The binder covered a largely hydrophobic surface of an archaeal cytidylate kinase, where an exposed β-strand runs beside the C-terminal helix. The starting design, a 71-residue minibinder, paired its own strand with the target's and laid its second helix across the neighboring side chains. All structures and binding effects described here were computed, not measured.

Target sequence: MIITISGTAGSGKSTVANVLAKKLGLKRYSLGDLQRALAKKKGISLHELGELEKKDSSLDKKLDKMQQQLGKTENDFIIDGRLSFHFIPHSLKIFVNADHTLRAKRIMKDVNKGMRKEEQALSITEMKTLMDQRQEQEIYRFTKYYKINPYDMKHYDFVFDSTKLNPDTMAQAVMEFIAELSESL

Starting binder sequence: MRRRRSSRASRFRFTVNIDGKVYTVDAEMTLEEFAAVFLLFIFLFFSDDPDQKARIADVLERLLERLARRR

Each round edited the working design, the best binder up to that point, and was judged against it.

In round 1, V37A was predicted to be highly beneficial for binding. Val37, in the binder's second helix, had packed against the target's Phe158, which alanine only grazed. Lost contact does not explain a gain, but alanine favors helices more than β-branched valine does and may have relieved crowding. The edit entered the working design.

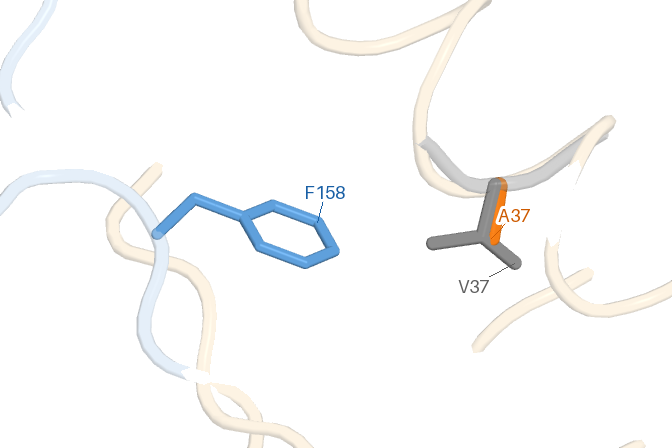
V37A beside the target's Phe158, with the old side chain in gray, the new one in orange and the target in blue. Dashes in these pictures mark polar contacts in a single prediction; a bond that most other predictions lack is treated as absent in the text.

Round 2 combined M1P, S6L and T15S, and modelled binding moved upward. Binder positions 1 and 6 had no lasting target contact before or after, while Ser15 kept threonine's backbone hydrogen bond to the target's Val159. The contacts left the gain unexplained. All three edits were carried forward.

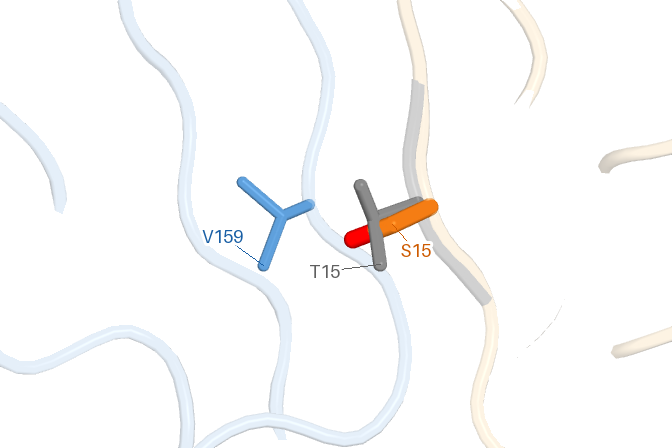
T15S beside the target's Val159.

With R13H, S15E and L31S in round 3, predicted binding appeared unaffected. His13 lost the salt bridge to the target's Asp161, and Ser31 drew back from the target's Thr169 and Ala173. Both edited strand positions kept their backbone hydrogen bonds, suggesting that the pairing mattered more than these side chains. The working design stayed as it was.

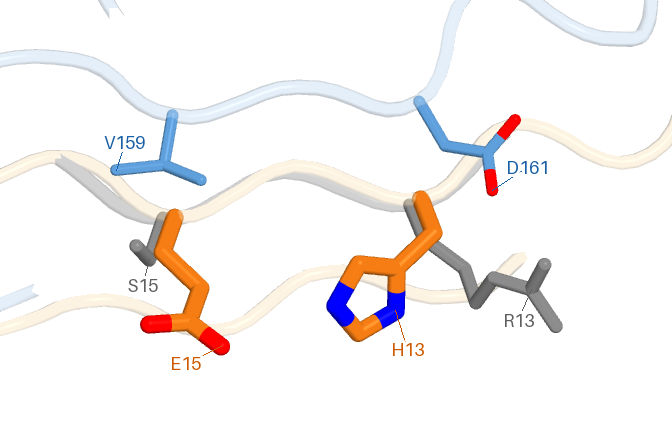
R13H and S15E with the target's Val159 and Asp161.

Round 4 brought R4K, S10Y, L31I and F46V, which were predicted to be severely detrimental. The variant could not be placed reliably on the target, so its contacts were unknown. The binder's Phe46 had covered the target's Met1, Ile2, Ile3 and Leu92, a patch valine might struggle to span, but no single edit could be blamed. The set was discarded.

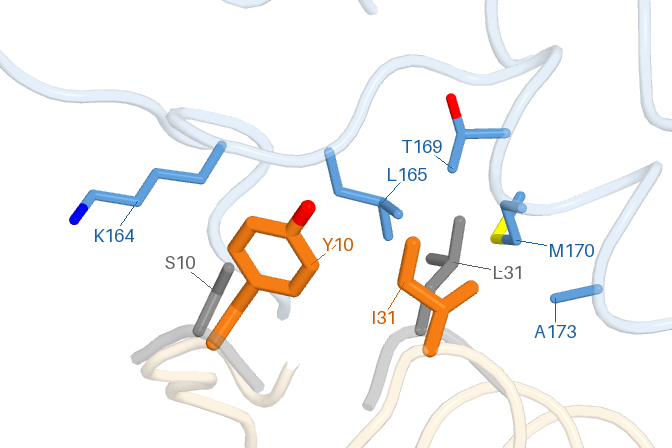
L31I and S10Y with the target's Lys164, Leu165, Thr169, Met170 and Ala173.

After R4S, R13F, F34Y and F43V in round 5, modelled binding fell sharply. Phe13 gave up the salt bridge to the target's Asp161, and Tyr34 lost the target's Phe158. Val43 no longer reached the target's Leu24, Phe177 or Leu181. Thinner packing and a hydroxyl among nonpolar groups were plausible causes, and none of the edits was kept.

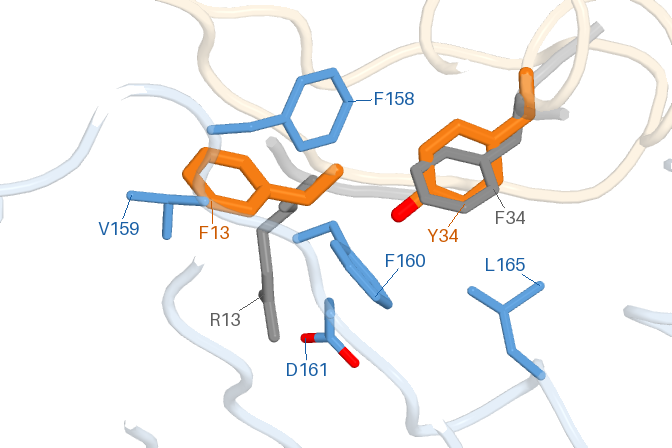
F34Y and R13F with the target's Phe158, Phe160, Asp161 and Leu165.

In round 6, R4F, L31F, L40F and F43W left predicted binding greatly diminished. Phe31 added the target's Leu165 and Met170 to its partners, but Phe40 and Trp43 merely brushed the target's Phe177 and Leu181, respectively, where their predecessors had packed. The extra bulk may have kept the helix from seating properly. The variant was rejected.

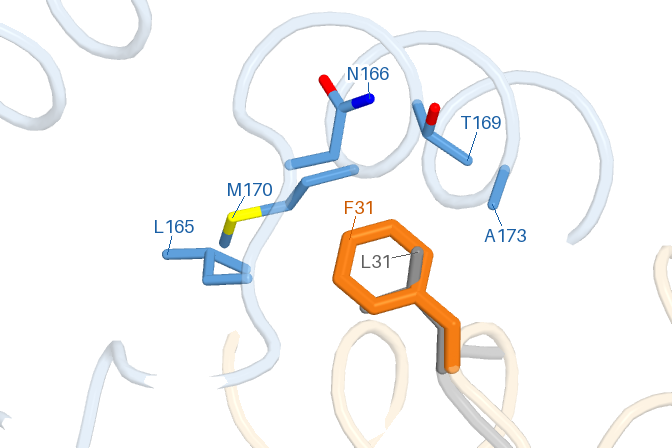
L31F with the target's Leu165, Thr169, Met170 and Ala173.

R5E, in round 7, was neutral for predicted binding. Neither arginine nor glutamate at this position in the binder's first helix held a steady target contact, which probably explained why reversing the charge mattered little. Arg5 was retained.

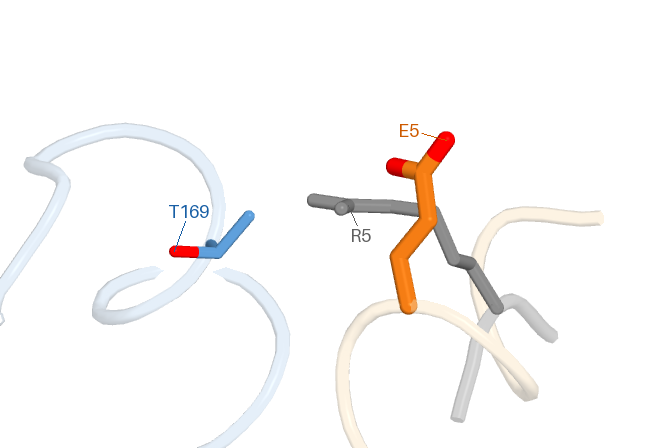
R5E near the target's Thr169.

Round 8 introduced R4Y, S10L, F14I and F41L, and computed binding dropped steeply. Ile14 still met the target's Phe158 and Phe160, and Leu41 still met its Leu92, Asp157 and Phe158. However, binder positions 10 and 12 loosened from the target's Lys164. Aliphatic side chains may have filled the space less well than rings despite having the same partners. The set was dropped.

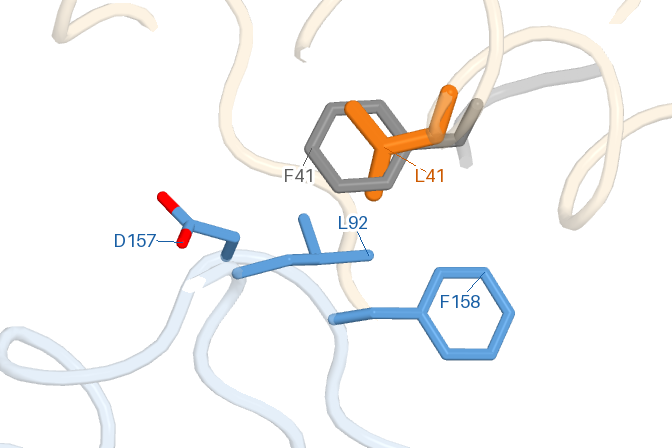
F41L with the target's Leu92, Asp157 and Phe158.

With F12L in round 9, modelled binding appeared essentially unchanged. Leucine on the binder's strand kept the target's Leu165 but released Lys164, as did the binder's Ser10. Packing on that lysine therefore seemed dispensable. The working design kept Phe12.

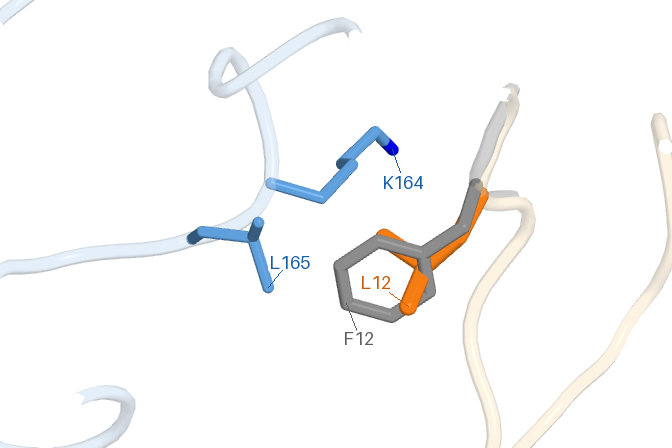
F12L with the target's Lys164 and Leu165.

The edits of round 10, L31A, E32Q and F34Y, were predicted to be strongly detrimental. Gln32 replaced a like-charge encounter with the target's Glu176 by a hydrogen bond, ordinarily a favorable trade. Yet Ala31 scarcely reached the target's helix, and Tyr34 again lost the target's Phe158. Since a small residue at 31 had been tolerated in round 3, suspicion fell on the tyrosine, although it was never tested alone. Nothing was carried forward.

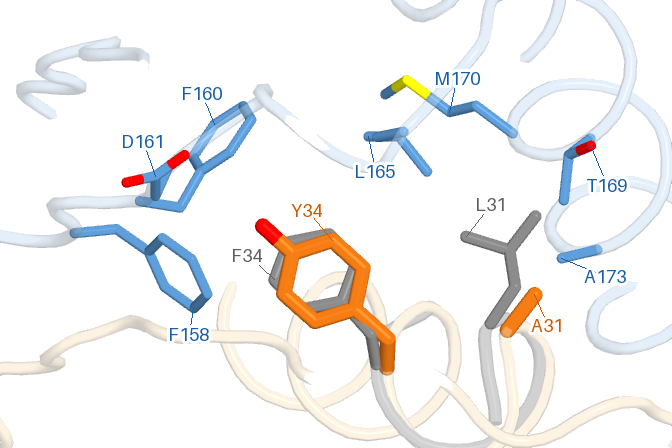
F34Y and L31A with the target's Phe158, Phe160, Leu165, Thr169 and Ala173.

Round 11 tested L31F alone, and modelled binding moved downward. The ring kept leucine's partners, the target's Thr169 and Ala173, and added Leu165 and Met170. More contact did not mean a better fit, perhaps because the ring crowded the two helices. Leu31 stayed.

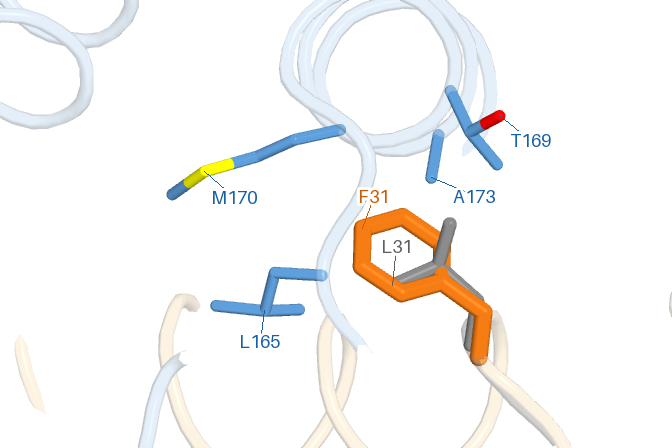
L31F among the target's Leu165, Thr169, Met170 and Ala173.

With F41V in round 12, predicted binding appeared diminished. The binder's phenylalanine had stretched across the target's Leu92, Asp157 and Phe158, whereas valine reached only Phe158. The site seemed to need a longer side chain, and the edit was rejected.

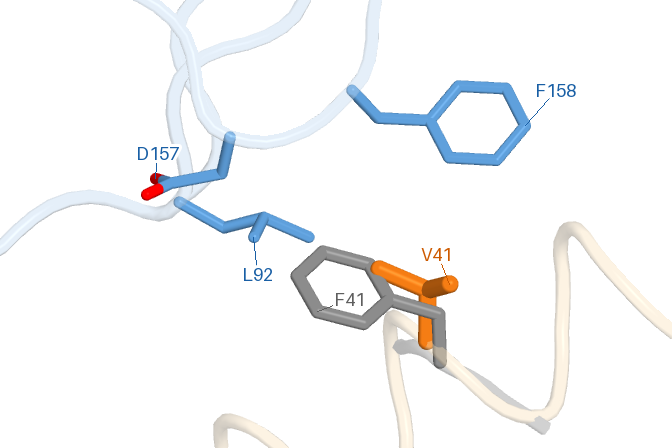
F41V with the target's Leu92, Asp157 and Phe158.

F38G, in round 13, was detrimental to predicted binding. The binder's Phe38 had sat among the target's Leu20, Ile94, Phe158, Phe160 and Met170, and glycine left only a faint touch on Phe158. It probably both emptied a hydrophobic pocket and loosened the binder's helix. Phe38 remained.

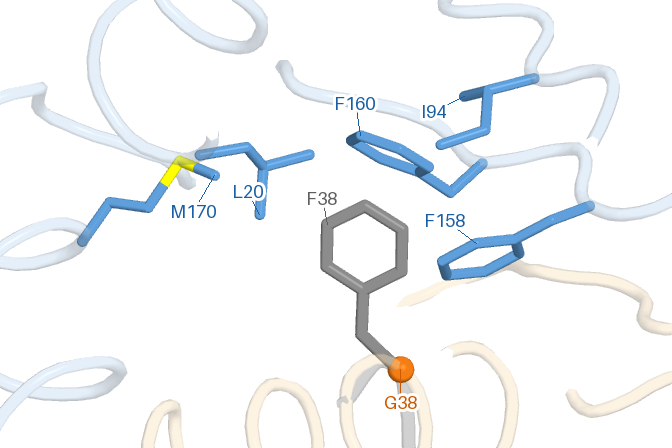
F38G with the target's Leu20, Ile94, Phe158, Phe160 and Met170.

After R4S in round 14, computed binding moved neither up nor down. Neither side chain at binder position 4 engaged the target steadily, suggesting that this edit had contributed little to the loss in round 5. It was not adopted.

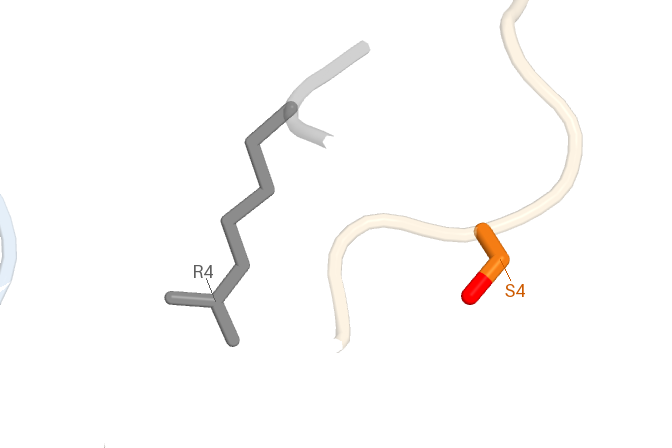
R4S, with the old binder superimposed on the new pose and no target residue near enough to show.

In round 15, R4K, N17R, F38L and L39E left modelled binding much weakened. Arg17 added a hydrogen bond to the backbone of the target's Lys154, but Leu38 kept only Phe158 of the target's pocket. Glu39 put a charge where leucine had packed on the target's Val174 and Phe177. An underfilled pocket and a carboxylate facing nonpolar surface likely outweighed the new bond, and the set was discarded.

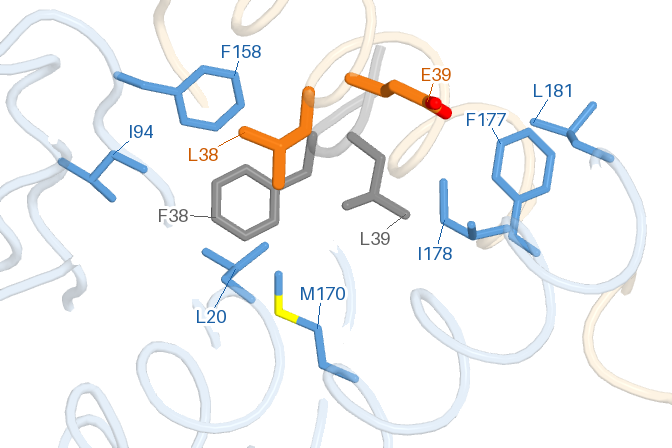
F38L and L39E with the target's Leu20, Ile94, Phe158, Met170 and Phe177.

Round 16 combined S15V, V16L, L40V and I42A, with a predicted effect that was severely detrimental. No trustworthy bound arrangement emerged. The binder's Leu40 had rested on the target's Phe177, and its Ile42 on the target's Met1, Leu24 and Leu92. Shortening both might have cost that packing, but the strand edits could equally have been responsible. None was kept.

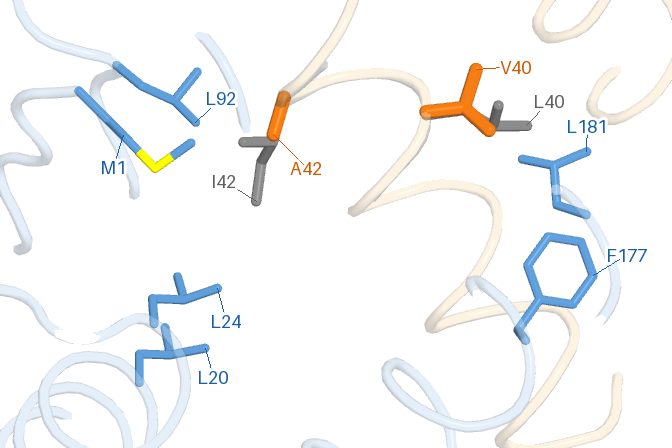
I42A and L40V with the target's Met1, Leu24, Leu92, Phe177 and Leu181.

After F12Y, E32G, L39A and F43L in round 17, modelled binding moved upward. Tyr12 kept the target's Lys164 and Leu165, and Gly32 removed the like charge beside the target's Glu176. Ala39 still packed on the target's Val174 and Phe177, while Leu43 held its Leu181 and traded Leu24 and Phe177 for Ile178. The binder's first helix also engaged, with Arg2 forming a salt bridge to the target's Glu180 and Arg5 packing on its Thr169. Smaller side chains and less repulsion may have allowed this closer fit, though no edit could be credited alone. All four were adopted.

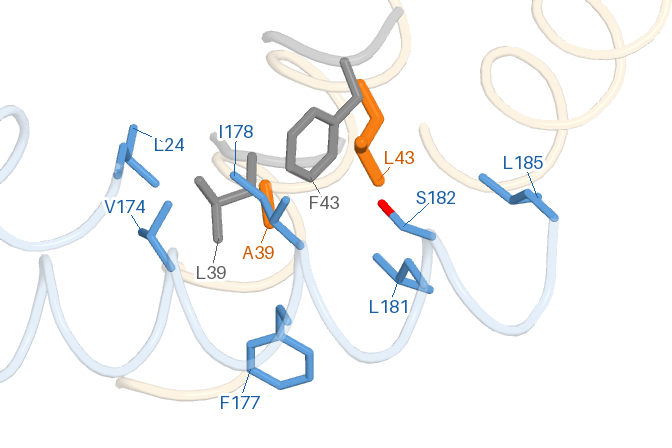
F43L and L39A with the target's Val174, Phe177, Ile178 and Leu181.

This design was the best overall, with a confidently modelled interface and predicted binding far better than at the start. It carried M1P, S6L, F12Y, T15S, E32G, V37A, L39A and F43L.

Final binder sequence: PRRRRLSRASRYRFSVNIDGKVYTVDAEMTLGEFAAAFALFILLFFSDDPDQKARIADVLERLLERLARRR

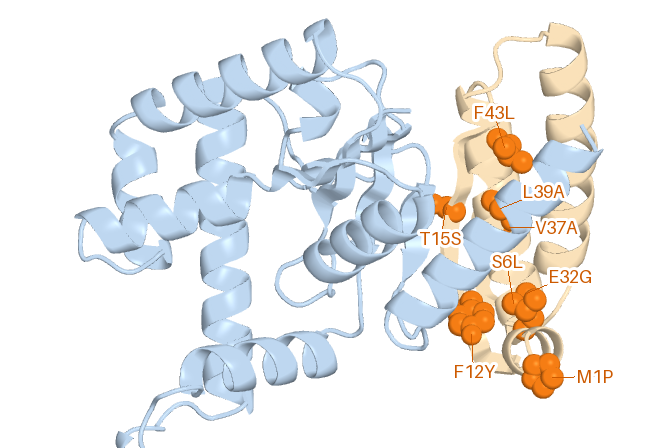
The final complex, with the target in pale blue, the binder in pale orange and the changed side chains as orange spheres.

For this target, the predictions favored a strand whose positions 13, 15 and 17 paired through the backbone with the target's Asp161, Val159 and Asp157. Beside it, phenylalanines at binder positions 14, 34, 38 and 41 surrounded the target's Phe158, with the clearest evidence for 38 and 41. The binder's Ile42, Phe45 and Phe46 extended this nonpolar cover over the target's Leu92.

Elsewhere the predictions favored restraint: alanine at binder position 37, leucine over phenylalanine at 31 and, as part of a group, glycine at 32, alanine at 39 and leucine at 43. In the final model, the binder's Leu6 packed on the target's Ala173 and Phe177, while its Arg2 and Arg5 complemented the acidic edge formed by the target's Glu176 and Glu180. The predictions argued against shrinking the rings at 38 and 41 and, less directly, against a hydroxyl at 34, a charge at 39 or added bulk at 40 and 43.